# Substitutions in a minibinder for an MT0933-like antitoxin

The starting design is a 69-residue minibinder whose two helices lie against a mostly helical, largely nonpolar surface of its target, an MT0933-like antitoxin protein from Alphaproteobacteria. All structures and binding changes described here are computed, not measured.

Target: MSLLGRFLGQAVRRAAQDPRIRAKATELAGEAYRRAKPAIENAGRHVVETARETAAEVRPGDNPLEYAKRFHERLLPPDRDDDKRR

Starting design: SSLENKILLRRLLRAIFIPLLIKSVLKELRRDGEEHAEEIVEIVRPYIVAKADEGLEKVMEVVDEAEAQ

Here is the predicted structure of the unmutated complex.
């Protein structure tokens, strides 16, 4: 059932082969990257910092599931957890 | 053993990291008022994944250091 995915992929490839469309797509990709780059770099740095903070709490080799759980929780915005919502 | 745990952890962290990184980028673009934030994310998705894999390598260095004793 990937006929739809192949059809869309072929349509994209055909559009990319048109020189005017390809030049415009390249220009838009460059603009998109410049717009997204600070967010991408900032989030990547945050993940590495989070990994260090989590490793100070849990040894990843001894308890990889607990490490991954705390890593995930630290990346998410904190909920107000005073309510004891399980 | 310890090697299997690191392989599992790498997979778990990657499965968590990539979707959250994509969501974070999308959220920041939307906060900046980009009307085409979802299209921008789709265009830059390969760069996001490449950056995620670079970050994951650094994370696994942290894991290796935490296990070295």
């Amino acid at each position: 059932m990937s006929l739809l995915g192949r059809f869309l992929g072929q349509a994209v490839r055909r559009a990319a082969q048109d020189p005017r469309i390809r030049a415009k797509a390249t220009e838009l990709a460059g603009e998109a990257y410049r717009r997204a780059k600070p967010a991408i770099e900032n989030a990547g740095r945050h993940v590495v910092e989070t990994a260090r903070e989590t490793a100070a709490e849990v040894r990843p080799g001894d308890n990889p599931l607990e490490y991954a759980k705390r890593f995930h929780e630290r990346l998410l915005p904190p909920d107000r957890d005073d309510d004891k919502r399980r | 053993s310890s090697l299997e745990n690191k392989i599992l952890l790498r997979r778990l962290l990657r499965a968590i990291f990539i979707p959250l990184l994509i969501k974070s980028v999308l959220k920041e673009l939307r906060r900046d008022g980009e009307e085409h934030a979802e299209e921008i994310v789709e265009i830059v998705r390969p760069y996001i994944v490449a950056k995620a894999d670079e970050g994951l390598e650094k994370v696994m260095e942290v894991v290796d250091e935490a296990e070295a004793q």

Each design is compared with the parent sequence, the best so far, and its substitutions are carried forward only where stated.

## 1. K51N

What happens when K51N shortens a lysine in the binder's second helix?

Result: Predicted binding is about the same. Both residues touch target Ile40, so that contact does not seem to need lysine's length or charge.

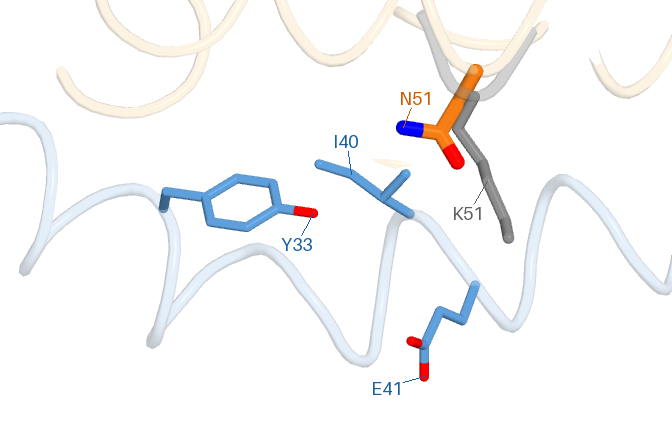
K51N near target Tyr33, Ile40 and Glu41, with the old side chain gray, the new one orange and target residues blue. Here and below, any dashes link polar atoms that lie close in one sampled model; the text goes by what most predictions agree on, which may be fewer bonds.

## 2. A66T

Does A66T, late in the second helix, make a difference?

Result: The calculation has no clear preference. Alanine rests against target Pro60, whereas threonine hydrogen-bonds through its backbone to target Arg59, perhaps an even trade.

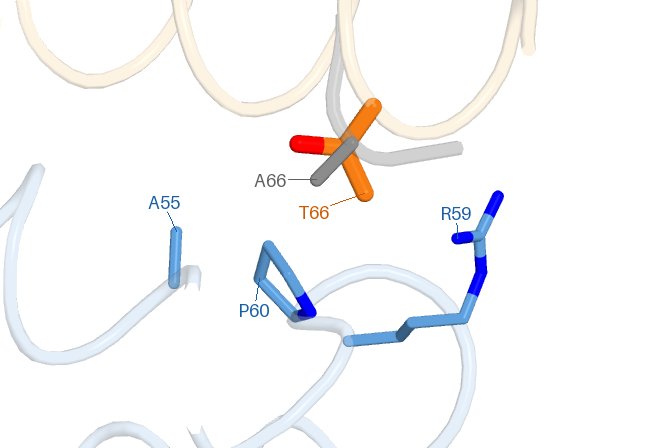
A66T beside target Ala55, Arg59 and Pro60.

## 3. G55T

What does G55T do by adding a side chain to the second helix?

Result: It is expected to enhance affinity and enters the parent sequence. Glycine only grazes target Val48, while threonine sits against target Gly44 and Val47. It probably fills space left open where two glycines face each other.

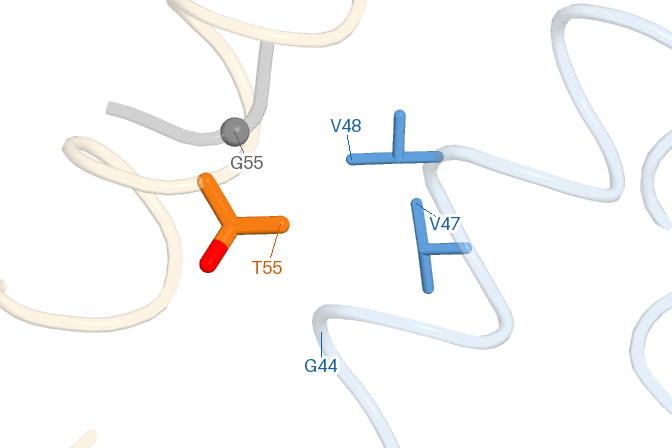
G55T with target Gly44, Val47 and Val48.

## 4. Q69R

How does Q69R, a positive charge on the binder's tail, fare?

Result: Expected affinity hardly moves. Neither residue holds a lasting contact with the target.

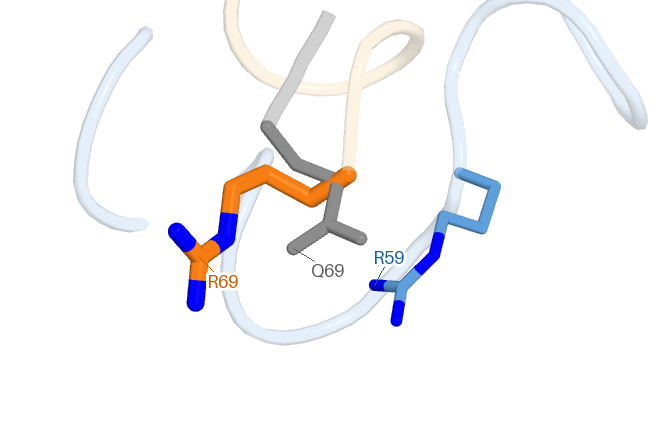
Q69R shown with target Arg59.

## 5. L12V

What follows when L12V trims a side chain in the first helix?

Result: The design is predicted to bind much like the parent sequence. Contact with target Ala68 fades. Elsewhere, binder Val59 gains target Phe71 and binder Leu9 loses target Pro60, shifts that may balance out.

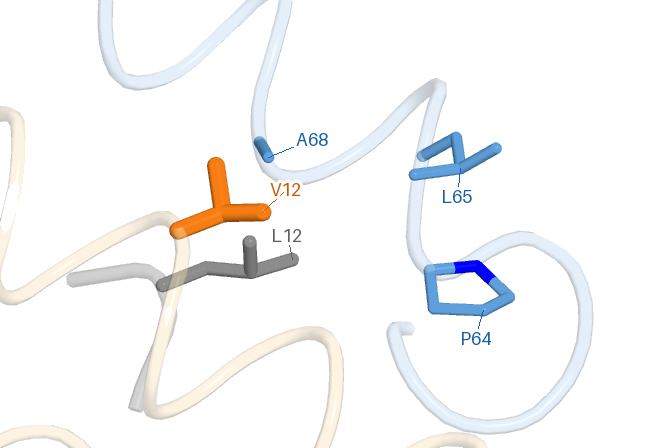
L12V near target Pro64, Leu65 and Ala68.

## 6. E34S

Does removing a charge from the binder's connecting loop with E34S matter?

Result: It is neutral in the calculation. Glutamate's salt bridge with target Arg35 gives way to a glancing contact. Such ion pairs often contribute little because water competes for both charges.

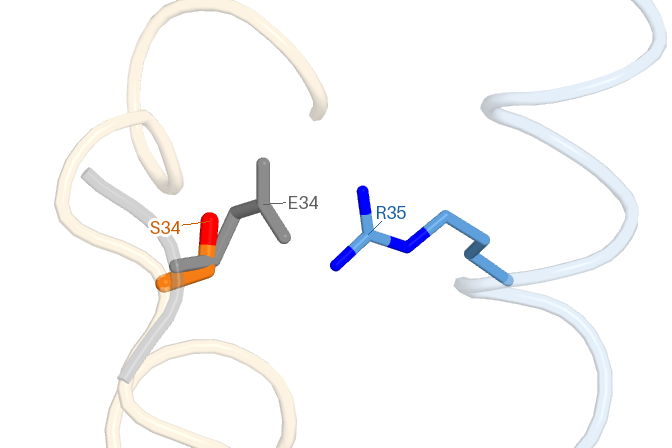
E34S and target Arg35, with the old binder superimposed on the new pose.

## 7. E67D

What comes of E67D, which keeps the charge but removes one carbon?

Result: This design is expected to be a stronger binder and becomes the parent sequence. Both acids hydrogen-bond to the backbone of target Gly61. Aspartate also lies against target Pro60, though a backbone hydrogen bond to target Arg59 drops out here. The shorter side chain may fit this loop more snugly.

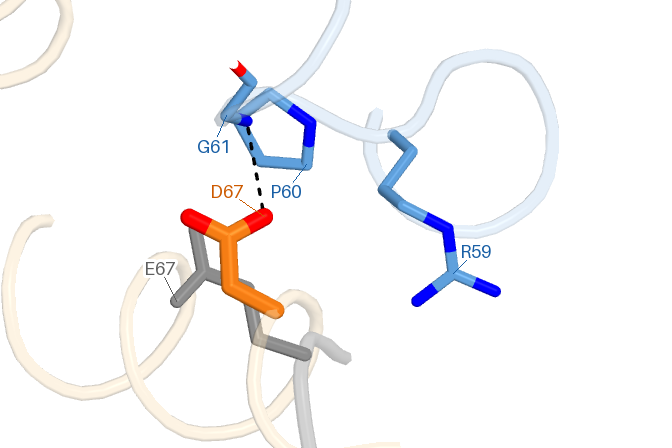
E67D beside target Arg59, Pro60 and Gly61.

## 8. E39L

How does E39L, an exchange of acid for hydrocarbon, affect binding?

Result: No real change is predicted. Glutamate touches target Gly5, outside the main site, and leucine finds no regular partner.

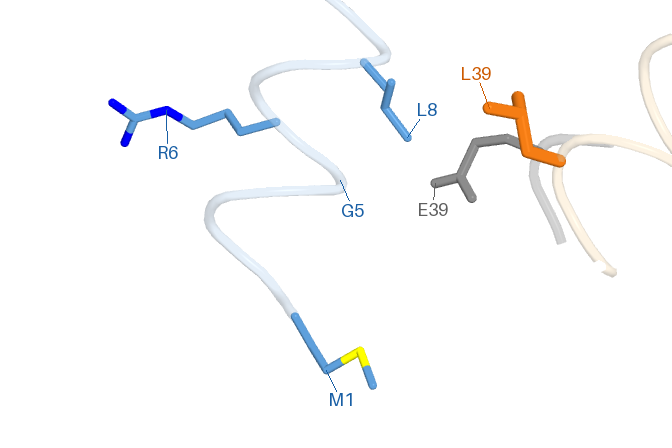
E39L with target Met1, Gly5, Arg6 and Leu8.

## 9. D67Y

What if D67Y presents an aromatic ring to the target's loop?

Result: It is strongly disfavored by the calculation, so Asp67 stays. Tyrosine touches target Pro60 and Gly61 but lacks the hydrogen bond to the Gly61 backbone. Both acids make that bond, which suggests that it anchors this end of the binder.

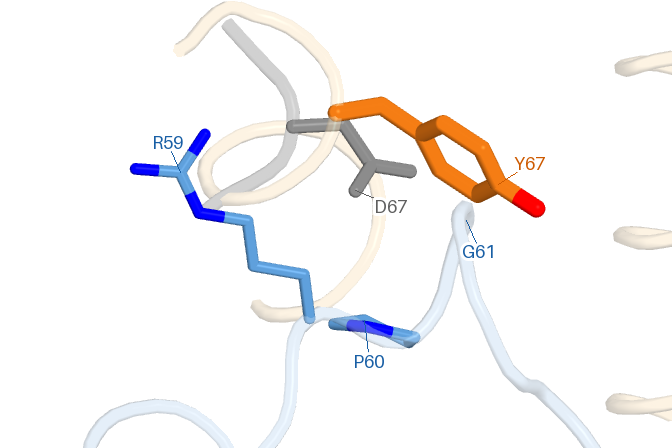
D67Y beside target Arg59, Pro60 and Gly61.

## 10. H36N

Does H36N in the connecting loop alter the picture?

Result: Modelled binding stays level. Histidine's contact with target Leu4 disappears, again suggesting that the target's N-terminus contributes little.

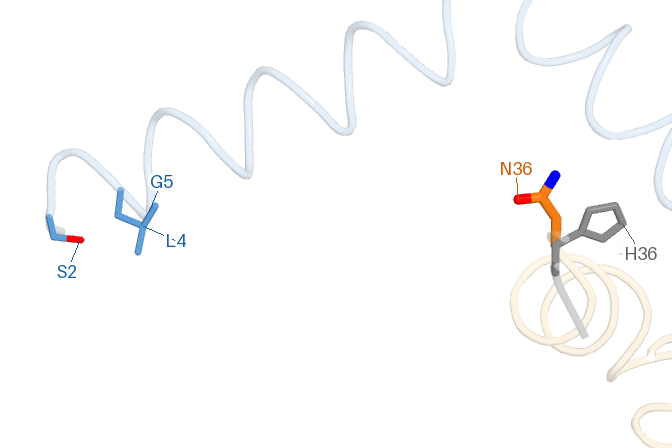
H36N near target Ser2, Leu4 and Gly5.

## 11. L9Q

What happens when L9Q makes an interface leucine polar?

Result: It is expected neither to help nor to hurt. Leucine meets target Pro64, Tyr67 and Ala68, whereas glutamine only skims Pro60 and Tyr67. Binder Asn5 also loses target Gly61 and Pro64, and binder Leu12 loses Ala68. The contacts do not explain why this costs so little.

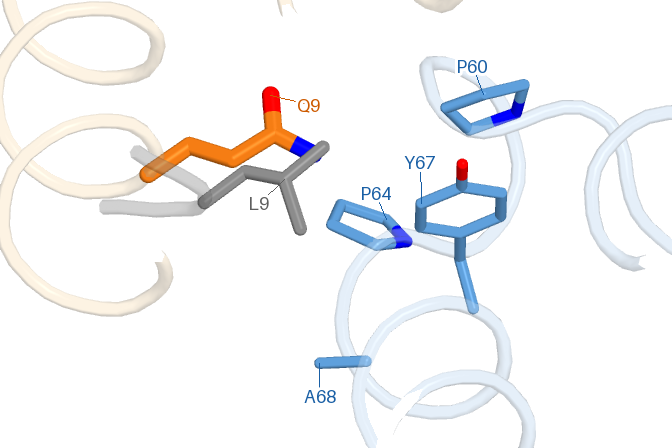
L9Q with target Pro60, Pro64, Tyr67 and Ala68.

## 12. L8F

How does the larger side chain of L8F fare next door?

Result: Computed affinity is similar. Phenylalanine keeps leucine's contact with target Leu65 and adds Pro64, so extra contact need not bring a gain.

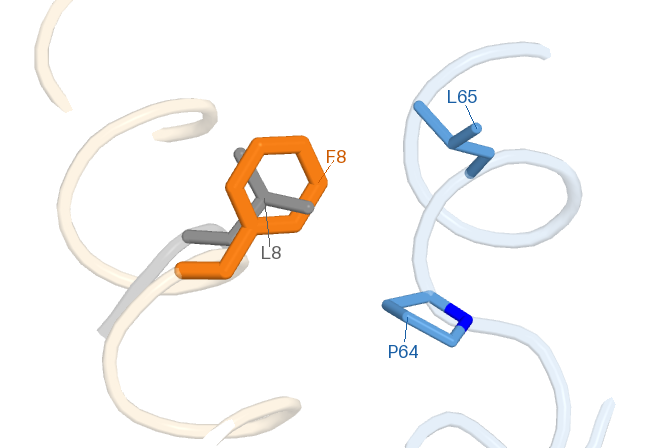
L8F beside target Pro64 and Leu65.

## 13. E39N

What does a small, neutral amide do in E39N?

Result: The calculation is indifferent. Like leucine, asparagine gives up target Gly5, a contact that appears dispensable.

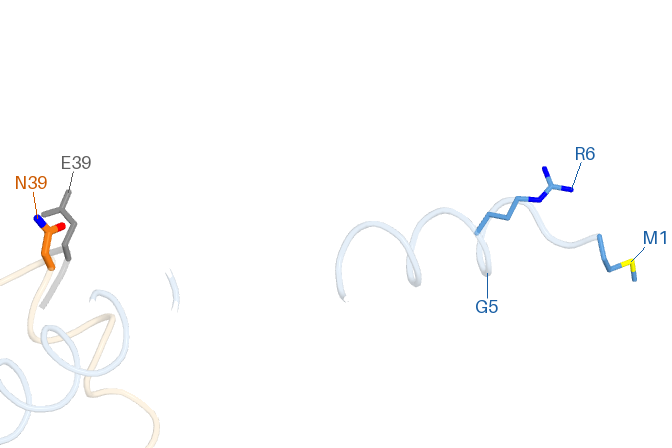
E39N with target Met1, Gly5 and Arg6.

## 14. R31Q

What is the effect of removing a positive charge with R31Q?

Result: Predicted affinity is essentially unchanged. Arginine lies near the similarly charged target Arg80, while glutamine has no persistent contact. Any repulsion relieved is probably weak.

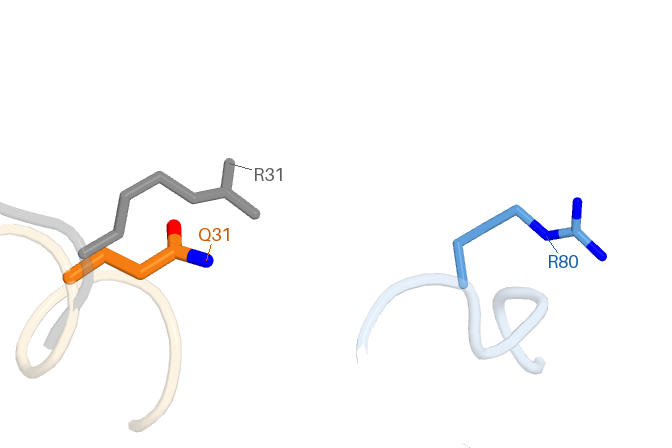
R31Q shown with target Arg80.

## 15. L20S/K27R

How do the two first-helix substitutions L20S/K27R act together?

Result: The pair is favored by the calculation, and both join the parent sequence. Ser20 keeps leucine's contact with target Leu75 but loses Leu76. Lys27 sits near the positive target Arg80, whereas Arg27 leans on target Pro77. That contact or reduced repulsion could contribute, but neither substitution is tested alone, so neither can take the credit.

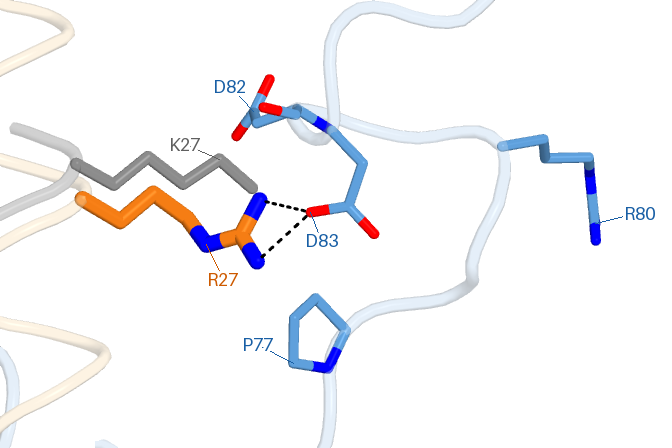
K27R with target Pro77, Arg80, Asp82 and Asp83.

## 16. E28L

What if E28L makes the end of the first helix more hydrophobic?

Result: It is expected to reduce affinity, and Glu28 remains. Both residues touch target Ala39, but only glutamate hydrogen-bonds to target Asn42. Leaving that amide without its partner is the likely cost.

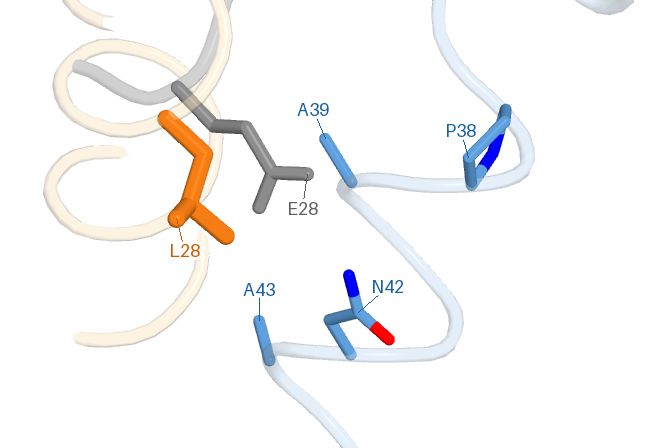
E28L near target Pro38, Ala39, Asn42 and Ala43.

## 17. L9Y

How does an aromatic ring compare with leucine in L9Y?

Result: The substitution is expected to help and is added to the parent sequence. Tyrosine gives up target Tyr67 and Ala68 but stays against Pro64 and hydrogen-bonds to its backbone. Neither leucine nor glutamine achieves this combination, which may explain the preference.

Binder Asn5 and Leu12 lose the same contacts as with glutamine. Meanwhile, binder Glu28 and Leu29 settle against target Asn42 and Ala39, respectively, and the backbone of binder Ala66 bonds to target Arg59, so a wider adjustment may also contribute.

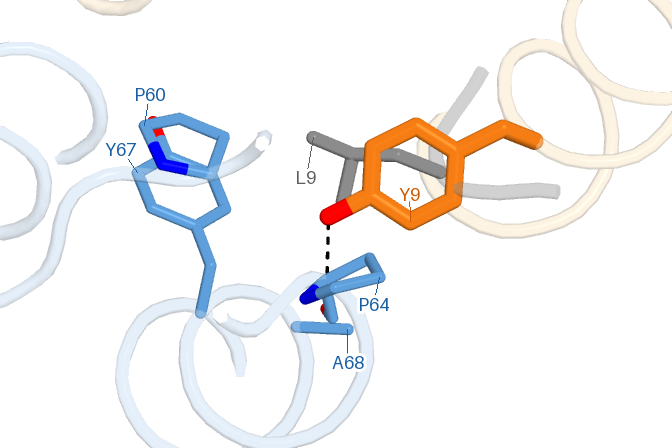
L9Y with target Pro60, Pro64, Tyr67 and Ala68.

## 18. V63S

What does V63S do by putting a small polar residue in the second helix?

Result: This design is expected to be a much weaker binder, so Val63 is retained. Valine touches target Pro60 and Tyr67, while serine reaches only Pro60, probably loosening a hydrophobic cluster. Despite some new contacts elsewhere, binder Tyr9 loses its hydrogen bond, and binder Ile16 and Leu29 part from target Phe71 and Ala39, respectively.

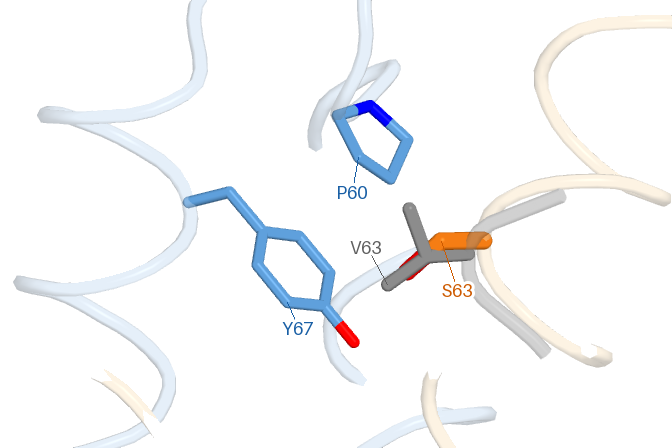
V63S beside target Pro60 and Tyr67.

## 19. L29I

Does moving a side-chain branch with L29I matter?

Result: The calculation rates the two about equally. Isoleucine keeps target Ala36 and lets go of Ala39, apparently a minor contact.

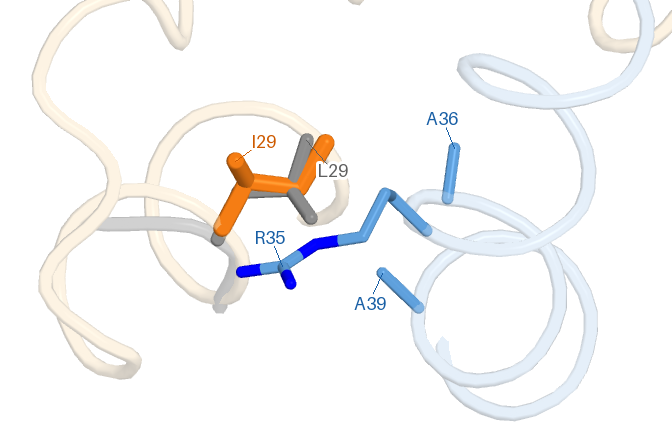
L29I near target Arg35, Ala36 and Ala39.

## What this target wants from a binder

The best design overall is design 17, which carries L9Y/L20S/K27R/G55T/E67D. It is expected to be a far stronger binder than the starting design, and its interface is predicted with confidence.

Final design: SSLENKILYRRLLRAIFIPSLIKSVLRELRRDGEEHAEEIVEIVRPYIVAKADETLEKVMEVVDEADAQ

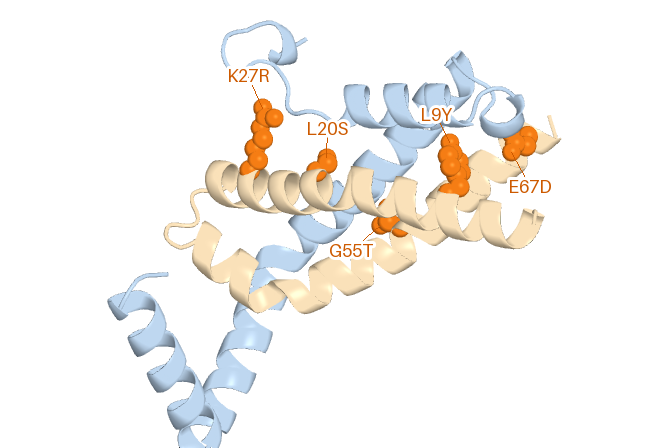
The final complex, with the target pale blue, the binder pale orange and side chains that differ from the start as orange spheres.

The predictions favor a long hydrophobic face. Binder Leu13, Ile16 and Phe17 gather around target Phe71, and binder Val25, Val44 and Ile48 around target Ile40, although these positions are not varied here. Among those that are, the calculation prefers threonine over glycine at 55, against target Val47, and nonpolar valine at 63, against target Pro60 and Tyr67.

Around that face, the predictions favor well-placed hydrogen bonds: tyrosine at binder position 9 for the target Pro64 backbone, glutamate at 28 for target Asn42, and an acid at 67, preferably aspartate, for the target Gly61 backbone. Binder Ser20 and Arg27 are favored as a pair.

The substitutions tried in the binder's loop and tail, or facing the target's N-terminus, make little computed difference. The ones to avoid, by these predictions, replace the hydrogen-bonding acids at 28 or 67 with hydrophobic bulk, or put a small polar side chain at 63.